Side-chain changes in an antibody Fv against MutT

One arginine stood out on the target, the mutator protein MutT from Hyphomicrobiales: it sat on a strand, facing both an acidic and a basic side chain of the starting antibody. All structures and binding effects described here were computed, and none was measured.

Target sequence: MPGIGTFPVVGVMALVVQDQRILMVRRTKAPDAGRWSFPAGKVELGEAIEAAALRELFEETRVRAAVCGITVVTDAITRSSSGAVQSHFAIFGALCQWAGGEPVAGDDATEARWISSAEMRSLDLALAFDVAGLAHAALAASLCG

Starting design: VH: EVQLQQSGAELVKPGASVKLSCTASGFTFTNYAIHWVKQRPEKGLEWIGRINRKNDNTKYDPKFQDKATITADTSSNTAYLQLSSLTSEDTAVYYCAGEINSYFEYWGQGTTLTVSS VL: DIQMTQSPASLSASVGETVTITCRASGNIKGNLAWYQQKQGKSPQLLVYNTDDLDDGVPSRFSGSGSGTQYSLKINSLQPEDFGSYYCQHYLDSPYTFGGGTKLEIK

Here is the predicted structure of the unmutated complex.
Amino acid sequence: MPGIGTFPVVGVMALVVQDQRILMVRRTKAPDAGRWSFPAGKVELGEAIEAAALRELFEETRVRAAVCGITVVTDAITRSSSGAVQSHFAIFGALCQWAGGEPVAGDDATEARWISSAEMRSLDLALAFDVAGLAHAALAASLCG
Amino acid sequence: EVQLQQSGAELVKPGASVKLSCTASGFTFTNYAIHWVKQRPEKGLEWIGRINRKNDNTKYDPKFQDKATITADTSSNTAYLQLSSLTSEDTAVYYCAGEINSYFEYWGQGTTLTVSS
Amino acid sequence: DIQMTQSPASLSASVGETVTITCRASGNIKGNLAWYQQKQGKSPQLLVYNTDDLDDGVPSRFSGSGSGTQYSLKINSLQPEDFGSYYCQHYLDSPYTFGGGTKLEIK
Repeated sequence: MPGIGTFPVVGVMALVVQDQRILMVRRTKAPDAGRWSFPAGKVELGEAIEAAALRELFEETRVRAAVCGITVVTDAITRSSSGAVQSHFAIFGALCQWAGGEPVAGDDATEARWISSAEMRSLDLALAFDVAGLAHAALAASLCG
Repeated sequence: EVQLQQSGAELVKPGASVKLSCTASGFTFTNYAIHWVKQRPEKGLEWIGRINRKNDNTKYDPKFQDKATITADTSSNTAYLQLSSLTSEDTAVYYCAGEINSYFEYWGQGTTLTVSS
Repeated sequence: DIQMTQSPASLSASVGETVTITCRASGNIKGNLAWYQQKQGKSPQLLVYNTDDLDDGVPSRFSGSGSGTQYSLKINSLQPEDFGSYYCQHYLDSPYTFGGGTKLEIK
């Protein structure tokens, strides 16, 4: 379909910490299908970034949290073999403190679990961005105030 | 420009081991995975396993878990497939494939392994 | 582990015909499916990813479709360069298994 030029998509992710663990989900769709990342999704028209992060968190994991702040801005860009941009997400990461609920994987994830730094070293991590670096930074900042 | 260059053909005796290589160029970070695929004419393409270059995490099809070992060398951007206790069933073309987005966008030229007494 | 059943195993067709190749997954793969083309003596090449997205440079006579456990590759108006082998593959979770392949031969 010939069309209007494409734009970066605004995304959010929730970096939820509890007891020196961070909440992670295993993705069900490309990019990074079957790989571990954070609860995430698109910001909807008219939706505030922090609200989007908490909405995606609940939809994917049934976990509730309080937002401490937006602590990450990053890009997830994929390219074809010819170098053409296939997708571009501009992603806001919300540092969150757990406020209730036990993780139960939603329709958009195959698993949801609390993951320690040690466990993370053996996981098949998403390729799209520095999952380990973001997790370590969130754990280091987990005092939320 | 991403390219995957594989090592040359191998002729080896049963019972031996062999180490095949796949050198990647054109990736700017360790934000990719290298997969290995076996092809015999009657069996088509068989996924062997892969190495996630972010932390060198590996996964294997259970059928190959005792046959294959996948490793990588960051300094040379090379992934390796080691096959042990070779038999005639290991005679095949072996491909490496590069993956960023879950599917295999980049393929090496293949390495022919012949196991013959 | 998810198994991919591809059919037919072989297919003879003439230039200008339309053909359809199917793959069935033993479990819901949620659209995480690719199709590869392999010409005689060459490496496989990506044709379709995420069920129905064509890779760059792939002619529009190719199309993918499907959902859940049932997927298809359709080739409209076959051209001489389309003959070869075709493989589906899922990538929902490890192991990332391929279908058994379809050899498309000129009649």

Numbering runs sequentially along each chain and follows no antibody scheme. The arginine was target R35, salt-bridged to heavy-chain E99 and close to heavy-chain R50. The starting Fv served as the initial working design.

1. The heavy chain took Y to D at position 32, in CDR-H1, and K to R at position 59, in CDR-H2. Y32 had grazed target L127, and K59 had no stable contact. Given these mutations, the mutant was expected to fall far short of the working design in binding, and it was dropped. It could not be placed reliably on the target. A charge beside a leucine may have been costly, but the old contacts explained little.

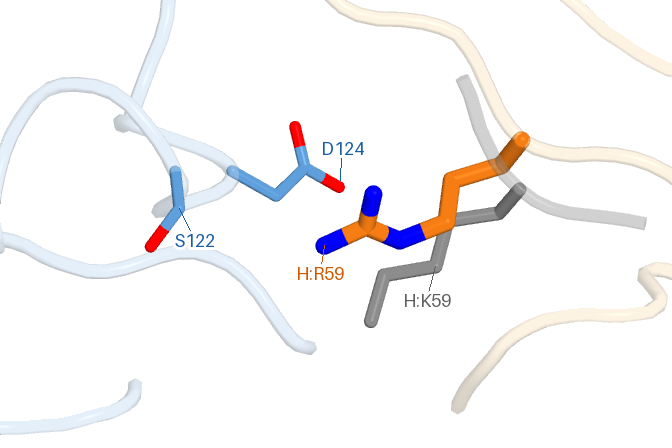
Heavy-chain K to R at position 59 near target S122 and D124, with the old side chain gray, the new one orange and target residues blue. Dashes in these pictures mark polar contacts in a single prediction; the description keeps to bonds found in a majority of the models.

2. The light chain took N to V at position 32, in CDR-L1, and Y to S at framework position 49. N32 had hydrogen-bonded to the backbone of target T28 and A30, and Y49 to target Q86. Predicted affinity went sharply down, and the pair was discarded. No dependable binding mode emerged. Valine's side chain cannot hydrogen-bond and serine has little reach, so either could have cost an anchor.

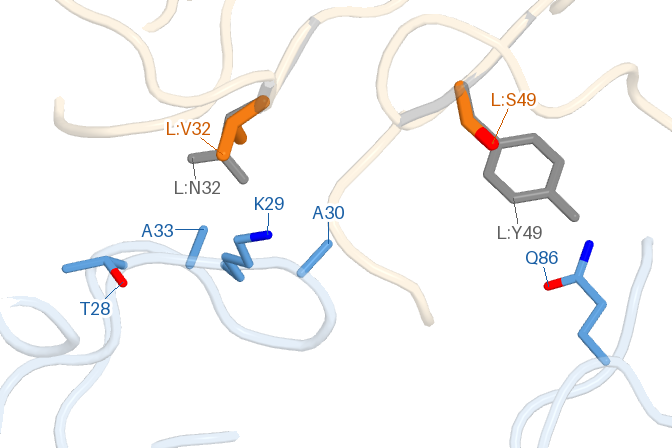
Light-chain N to V at position 32 and Y to S at position 49, overlaid on the earlier pose, with target T28, A30 and Q86.

3. This mutant combined heavy-chain I to P at position 100, in CDR-H3, with light-chain L to V at position 92, in CDR-L3. I100 had brushed target D32 and L127, while L92 had rested against target T28 and made a backbone-to-backbone hydrogen bond with target G34. Tighter binding was computed, and this became the working design. P100 kept the same faint contacts, V92 only skimmed the target, and light-chain Y91 replaced heavy-chain S102 against target A30. Proline may have stiffened the loop, but the contacts did not account for the gain.

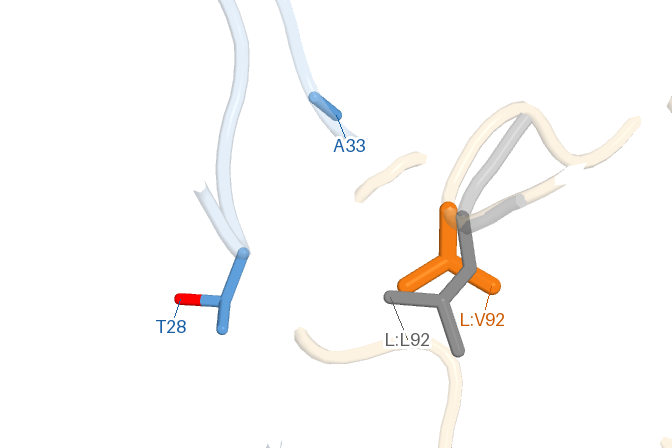
Light-chain L to V at position 92, with target T28 and A33.

4. The light chain took N to R at position 32 and Y to F at position 91. N32 had bonded to the backbone of target T28 and A30 and leaned on target K29, and Y91 had covered target A30. The result was predicted to be a much looser binder and was set aside. R32 merely grazed that loop, F91 lost steady contact, and heavy-chain N55 and N57 lost their bonds to the backbone of target R121 and S122, respectively. Arginine was probably too long to reproduce asparagine's close hydrogen bonds, though the missing tyrosine hydroxyl may also have mattered.

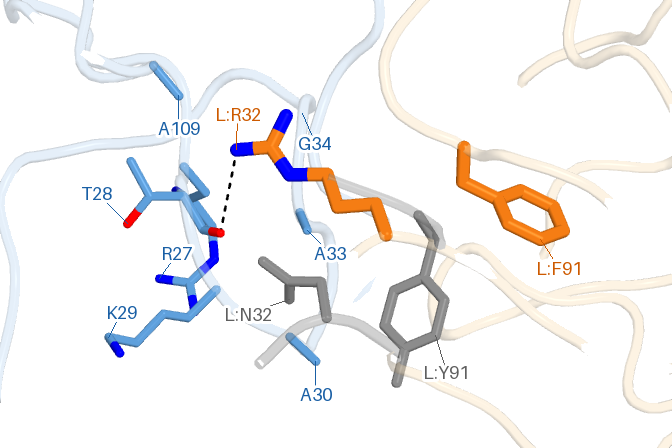
Light-chain N to R at position 32 and Y to F at position 91, with target R27, T28, K29 and A30.

5. The heavy chain took K to H at position 54 and Y to W at position 103. K54 had lain against target L127, and Y103 had hydrogen-bonded to target Q86. The mutant was expected to surpass the working design in binding, and both mutations were carried forward. H54 lightly touched target L125, and W103 settled on target A30. Heavy-chain N31 gained contact with target L127 and the F129 backbone, and heavy-chain N52 traded its bond to the target L125 backbone for one to target R35. A broad ring over alanine's methyl group plausibly helped, although some other contacts were lost and neither mutation was tested alone.

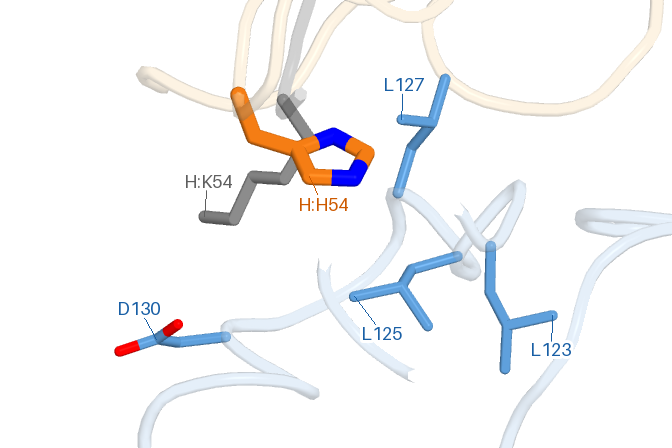
Heavy-chain K to H at position 54, with target L123, L125, L127 and D130.

6. Heavy-chain E to A at position 99 came with light-chain Y to W at position 91. E99 had formed the salt bridge to target R35 while lying near the like-charged target D32, and Y91 had contacted target A30. Predicted affinity dropped steeply, so neither was kept. The complex was too uncertain to assign contacts. Losing the arginine's countercharge probably outweighed any relief of repulsion, and a second tryptophan near target A30 may have crowded the site.

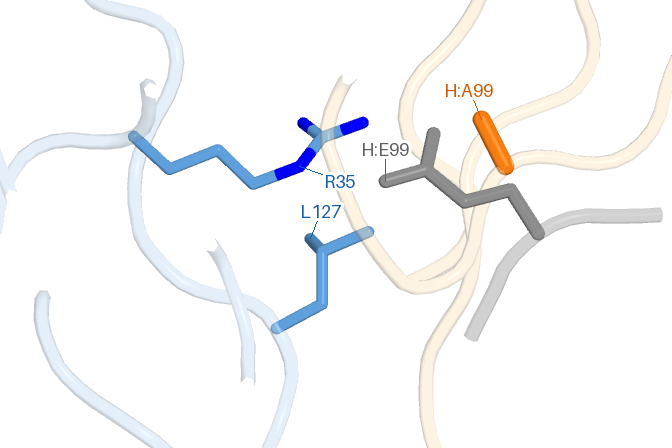
Heavy-chain E to A at position 99, with target R35 and L127.

7. The heavy chain took Y to I at position 32 and K to D at position 59. Y32 had skimmed target L127, and K59 now lay against target D124, near the like-charged target R26. Weaker binding was computed, and the working design stood. I32 still brushed target L127, but D59 had no lasting contact. Heavy-chain N31 and N52 lost their bonds to target F129 and R35, respectively. An acid may have been unwelcome beside target D124, or the smaller residue at position 32 may have shifted its neighbors.

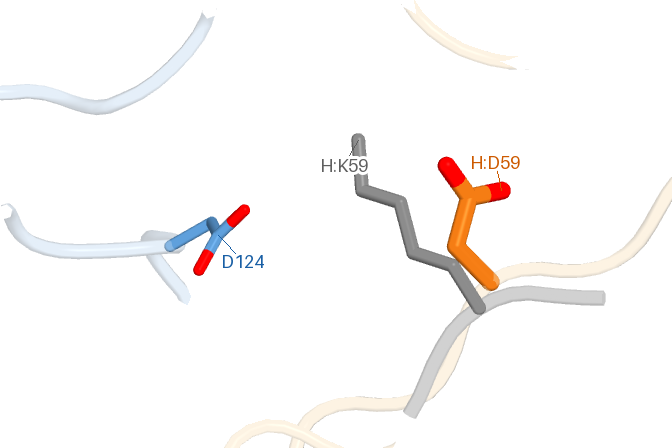
Heavy-chain K to D at position 59, with target D124.

8. Heavy-chain Y to D at position 106 was paired with light-chain D to Y at position 93. Y106 had rested on target S81, and D93 had formed a salt bridge with target R26. This mutant was modelled as a far looser binder and was not retained. Its position on the target was unresolved. Removing an aromatic contact and a charge pair together probably cost too much.

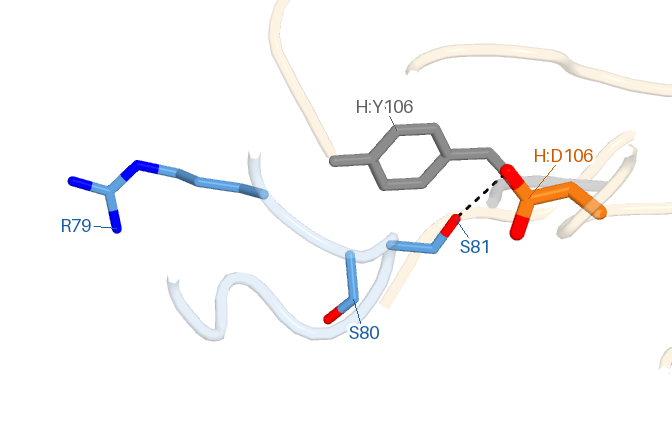
Heavy-chain Y to D at position 106, with target R79, S80 and S81.

9. The light chain took Y to G at position 49 and D to W at position 55, in CDR-L2. Y49 had pressed against target Q86, and D55 had hydrogen-bonded to it. With these mutations, binding was expected to fall short of the working design, which stayed in place. G49 made no stable contact. W55 lay on target S80 and S81, while heavy-chain E105 lost its hold on those serines. The ring seemed to displace a useful polar partner, and neither new residue engaged target Q86.

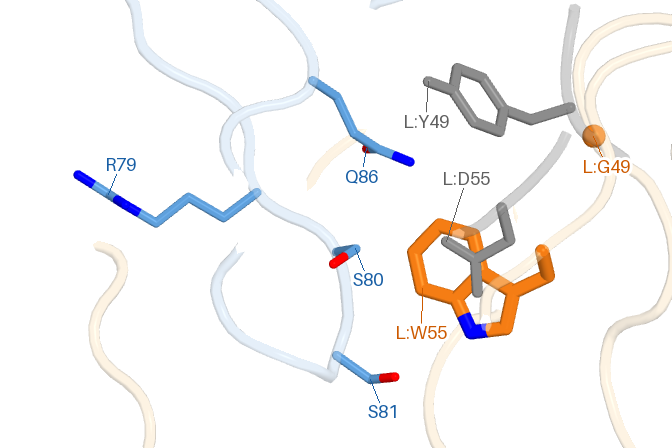
Light-chain Y to G at position 49 and D to W at position 55, with target R79, S80, S81 and Q86.

10. The heavy chain took Y to W at position 32 and N to I at position 55. Y32 had only brushed target L127, whereas N55 had bonded to the backbone of target L123. Predicted affinity went down, and the mutant was dropped. W32 added no contact, and I55, lacking an amide, lost touch with the target. The bonds from heavy-chain N31 and N52 to target F129 and R35 disappeared as in mutant 7, hinting that Y32 supported them indirectly.

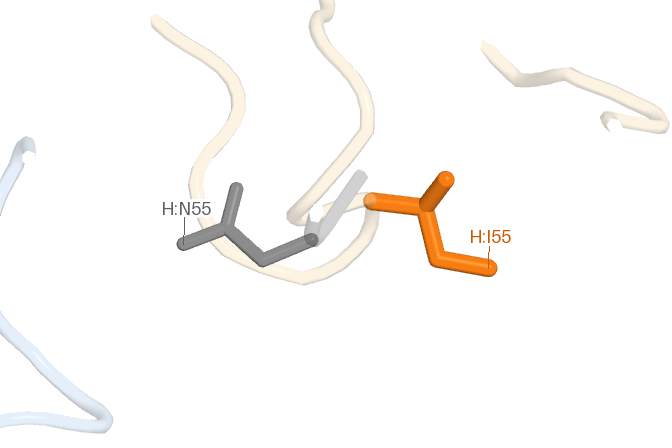
Heavy-chain N to I at position 55, with the old binder overlaid on the new pose and no target residue near enough to draw.

11. The light chain took D to Y at position 53 and D to N at position 55. D53 had grazed target P2, and D55 had bonded to target Q86. The computation gave weaker binding, and neither mutation was adopted. Y53 lay against target P2, but N55 only skimmed target S80 and Q86. The neutral amide was probably a poorer acceptor than the carboxylate, and the new contact near the target's terminus apparently did not compensate.

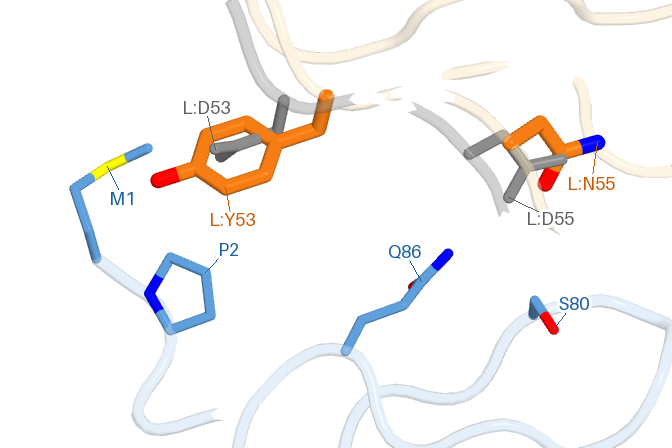
Light-chain D to Y at position 53 and D to N at position 55, with target P2, S80 and Q86.

12. Heavy-chain F to Y at position 29 came with light-chain D to E at position 55. F29 had no stable contact, and D55 had bonded to target Q86. The mutant was predicted to be a tighter binder and became the working design. Y29 hydrogen-bonded to the backbone of target R79. E55 kept the bond to target Q86, lay against target S80 and bonded to the target S81 backbone, while heavy-chain N57 regained contact with target D124. Both mutations appeared to extend polar reach while preserving the original chemistry, though their shares could not be separated.

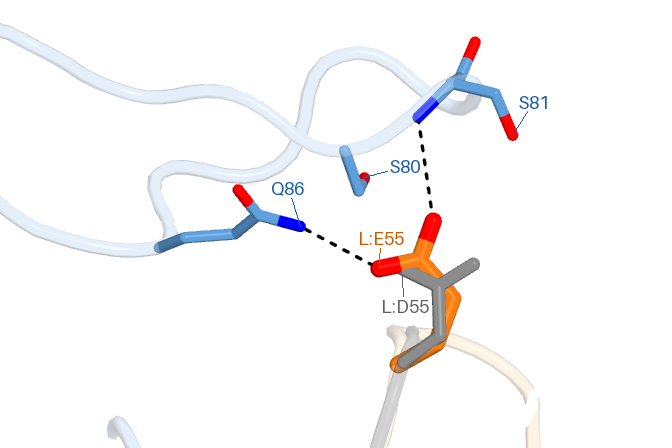
Light-chain D to E at position 55, with target S80, S81 and Q86.

13. Heavy-chain S to K at position 102 was combined with light-chain N to Y at position 32. S102 had bonded to the backbone of target D32 and A33, and N32 to that of target T28 and A30. Binding was expected to fall far below the working design, and the pair was rejected. No trustworthy complex was obtained. Both replacements were probably too large for positions so close to the target's main chain.

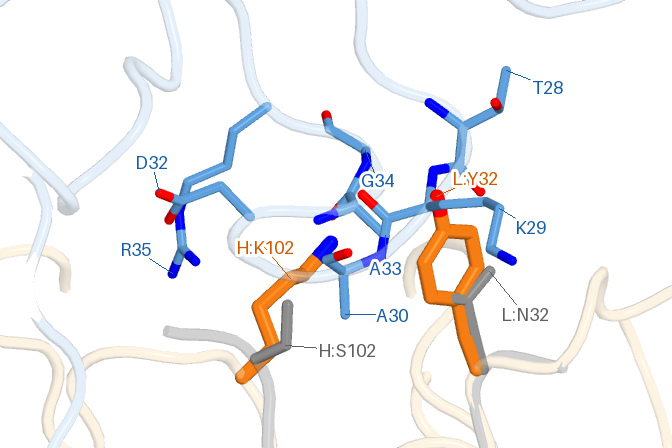
Heavy-chain S to K at position 102 and light-chain N to Y at position 32, overlaid on the earlier pose, with target T28, A30, D32 and A33.

14. Heavy-chain Y to D at position 106 returned, with light-chain D to A at position 93. The old residues had contacted target S81 and R26, respectively. Predicted affinity was sharply down, and the working design was unchanged. D106 just brushed target S81, and A93 made no lasting contact. The similar result in mutant 8 suggested that tyrosine's bulk at light-chain position 93 was not the sole problem there, but the lost ring and the lost salt bridge remained confounded.

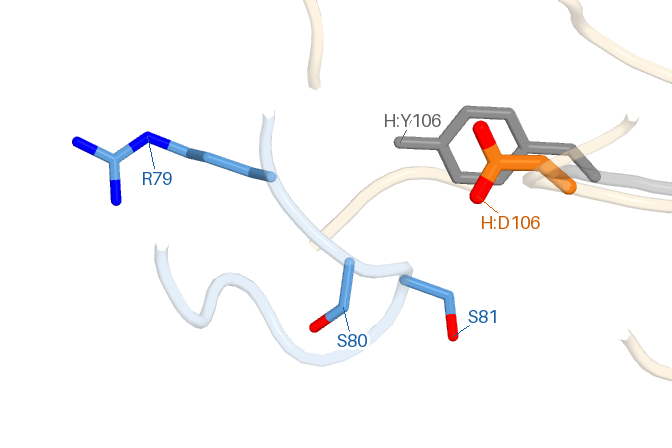
Heavy-chain Y to D at position 106, with target R79, S80 and S81.

Mutant 12 was the best design overall, with a confidently modelled interface and far better predicted binding than the start. It carried heavy-chain Y29, H54, P100 and W103 and light-chain E55 and V92.

Final design: VH: EVQLQQSGAELVKPGASVKLSCTASGFTYTNYAIHWVKQRPEKGLEWIGRINRHNDNTKYDPKFQDKATITADTSSNTAYLQLSSLTSEDTAVYYCAGEPNSWFEYWGQGTTLTVSS VL: DIQMTQSPASLSASVGETVTITCRASGNIKGNLAWYQQKQGKSPQLLVYNTDDLEDGVPSRFSGSGSGTQYSLKINSLQPEDFGSYYCQHYVDSPYTFGGGTKLEIK

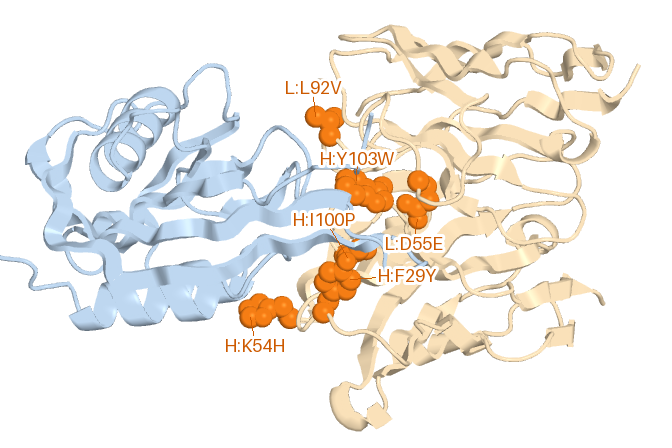
The whole final complex, with the target pale blue, the binder pale orange and side chains that differ from the start as orange spheres.

Because mutations came in pairs, preferences at single positions remained inferences. The predictions favored acids opposite the target's arginines, with heavy-chain E99 at target R35 and light-chain D93 at target R26, while heavy-chain R50 paired with target D124. They favored small hydrogen-bonding side chains against exposed backbone: light-chain N32 and heavy-chain S102 along target T28 to A33, and heavy-chain N55 and N57 at target L123 and S122. Aromatic rings suited target A30 (heavy-chain W103 and light-chain Y91), S81 (heavy-chain Y106) and Q86 (light-chain Y49). The target's S80 to Q86 stretch also suited long acids, light-chain E55 and heavy-chain E105, and its R79 backbone took a bond from heavy-chain Y29. The predictions argued against removing the salt bridges, putting bulky or nonpolar residues in place of the small backbone binders, losing the carboxylate at light-chain position 55, or replacing heavy-chain Y32, however little of the target it touched.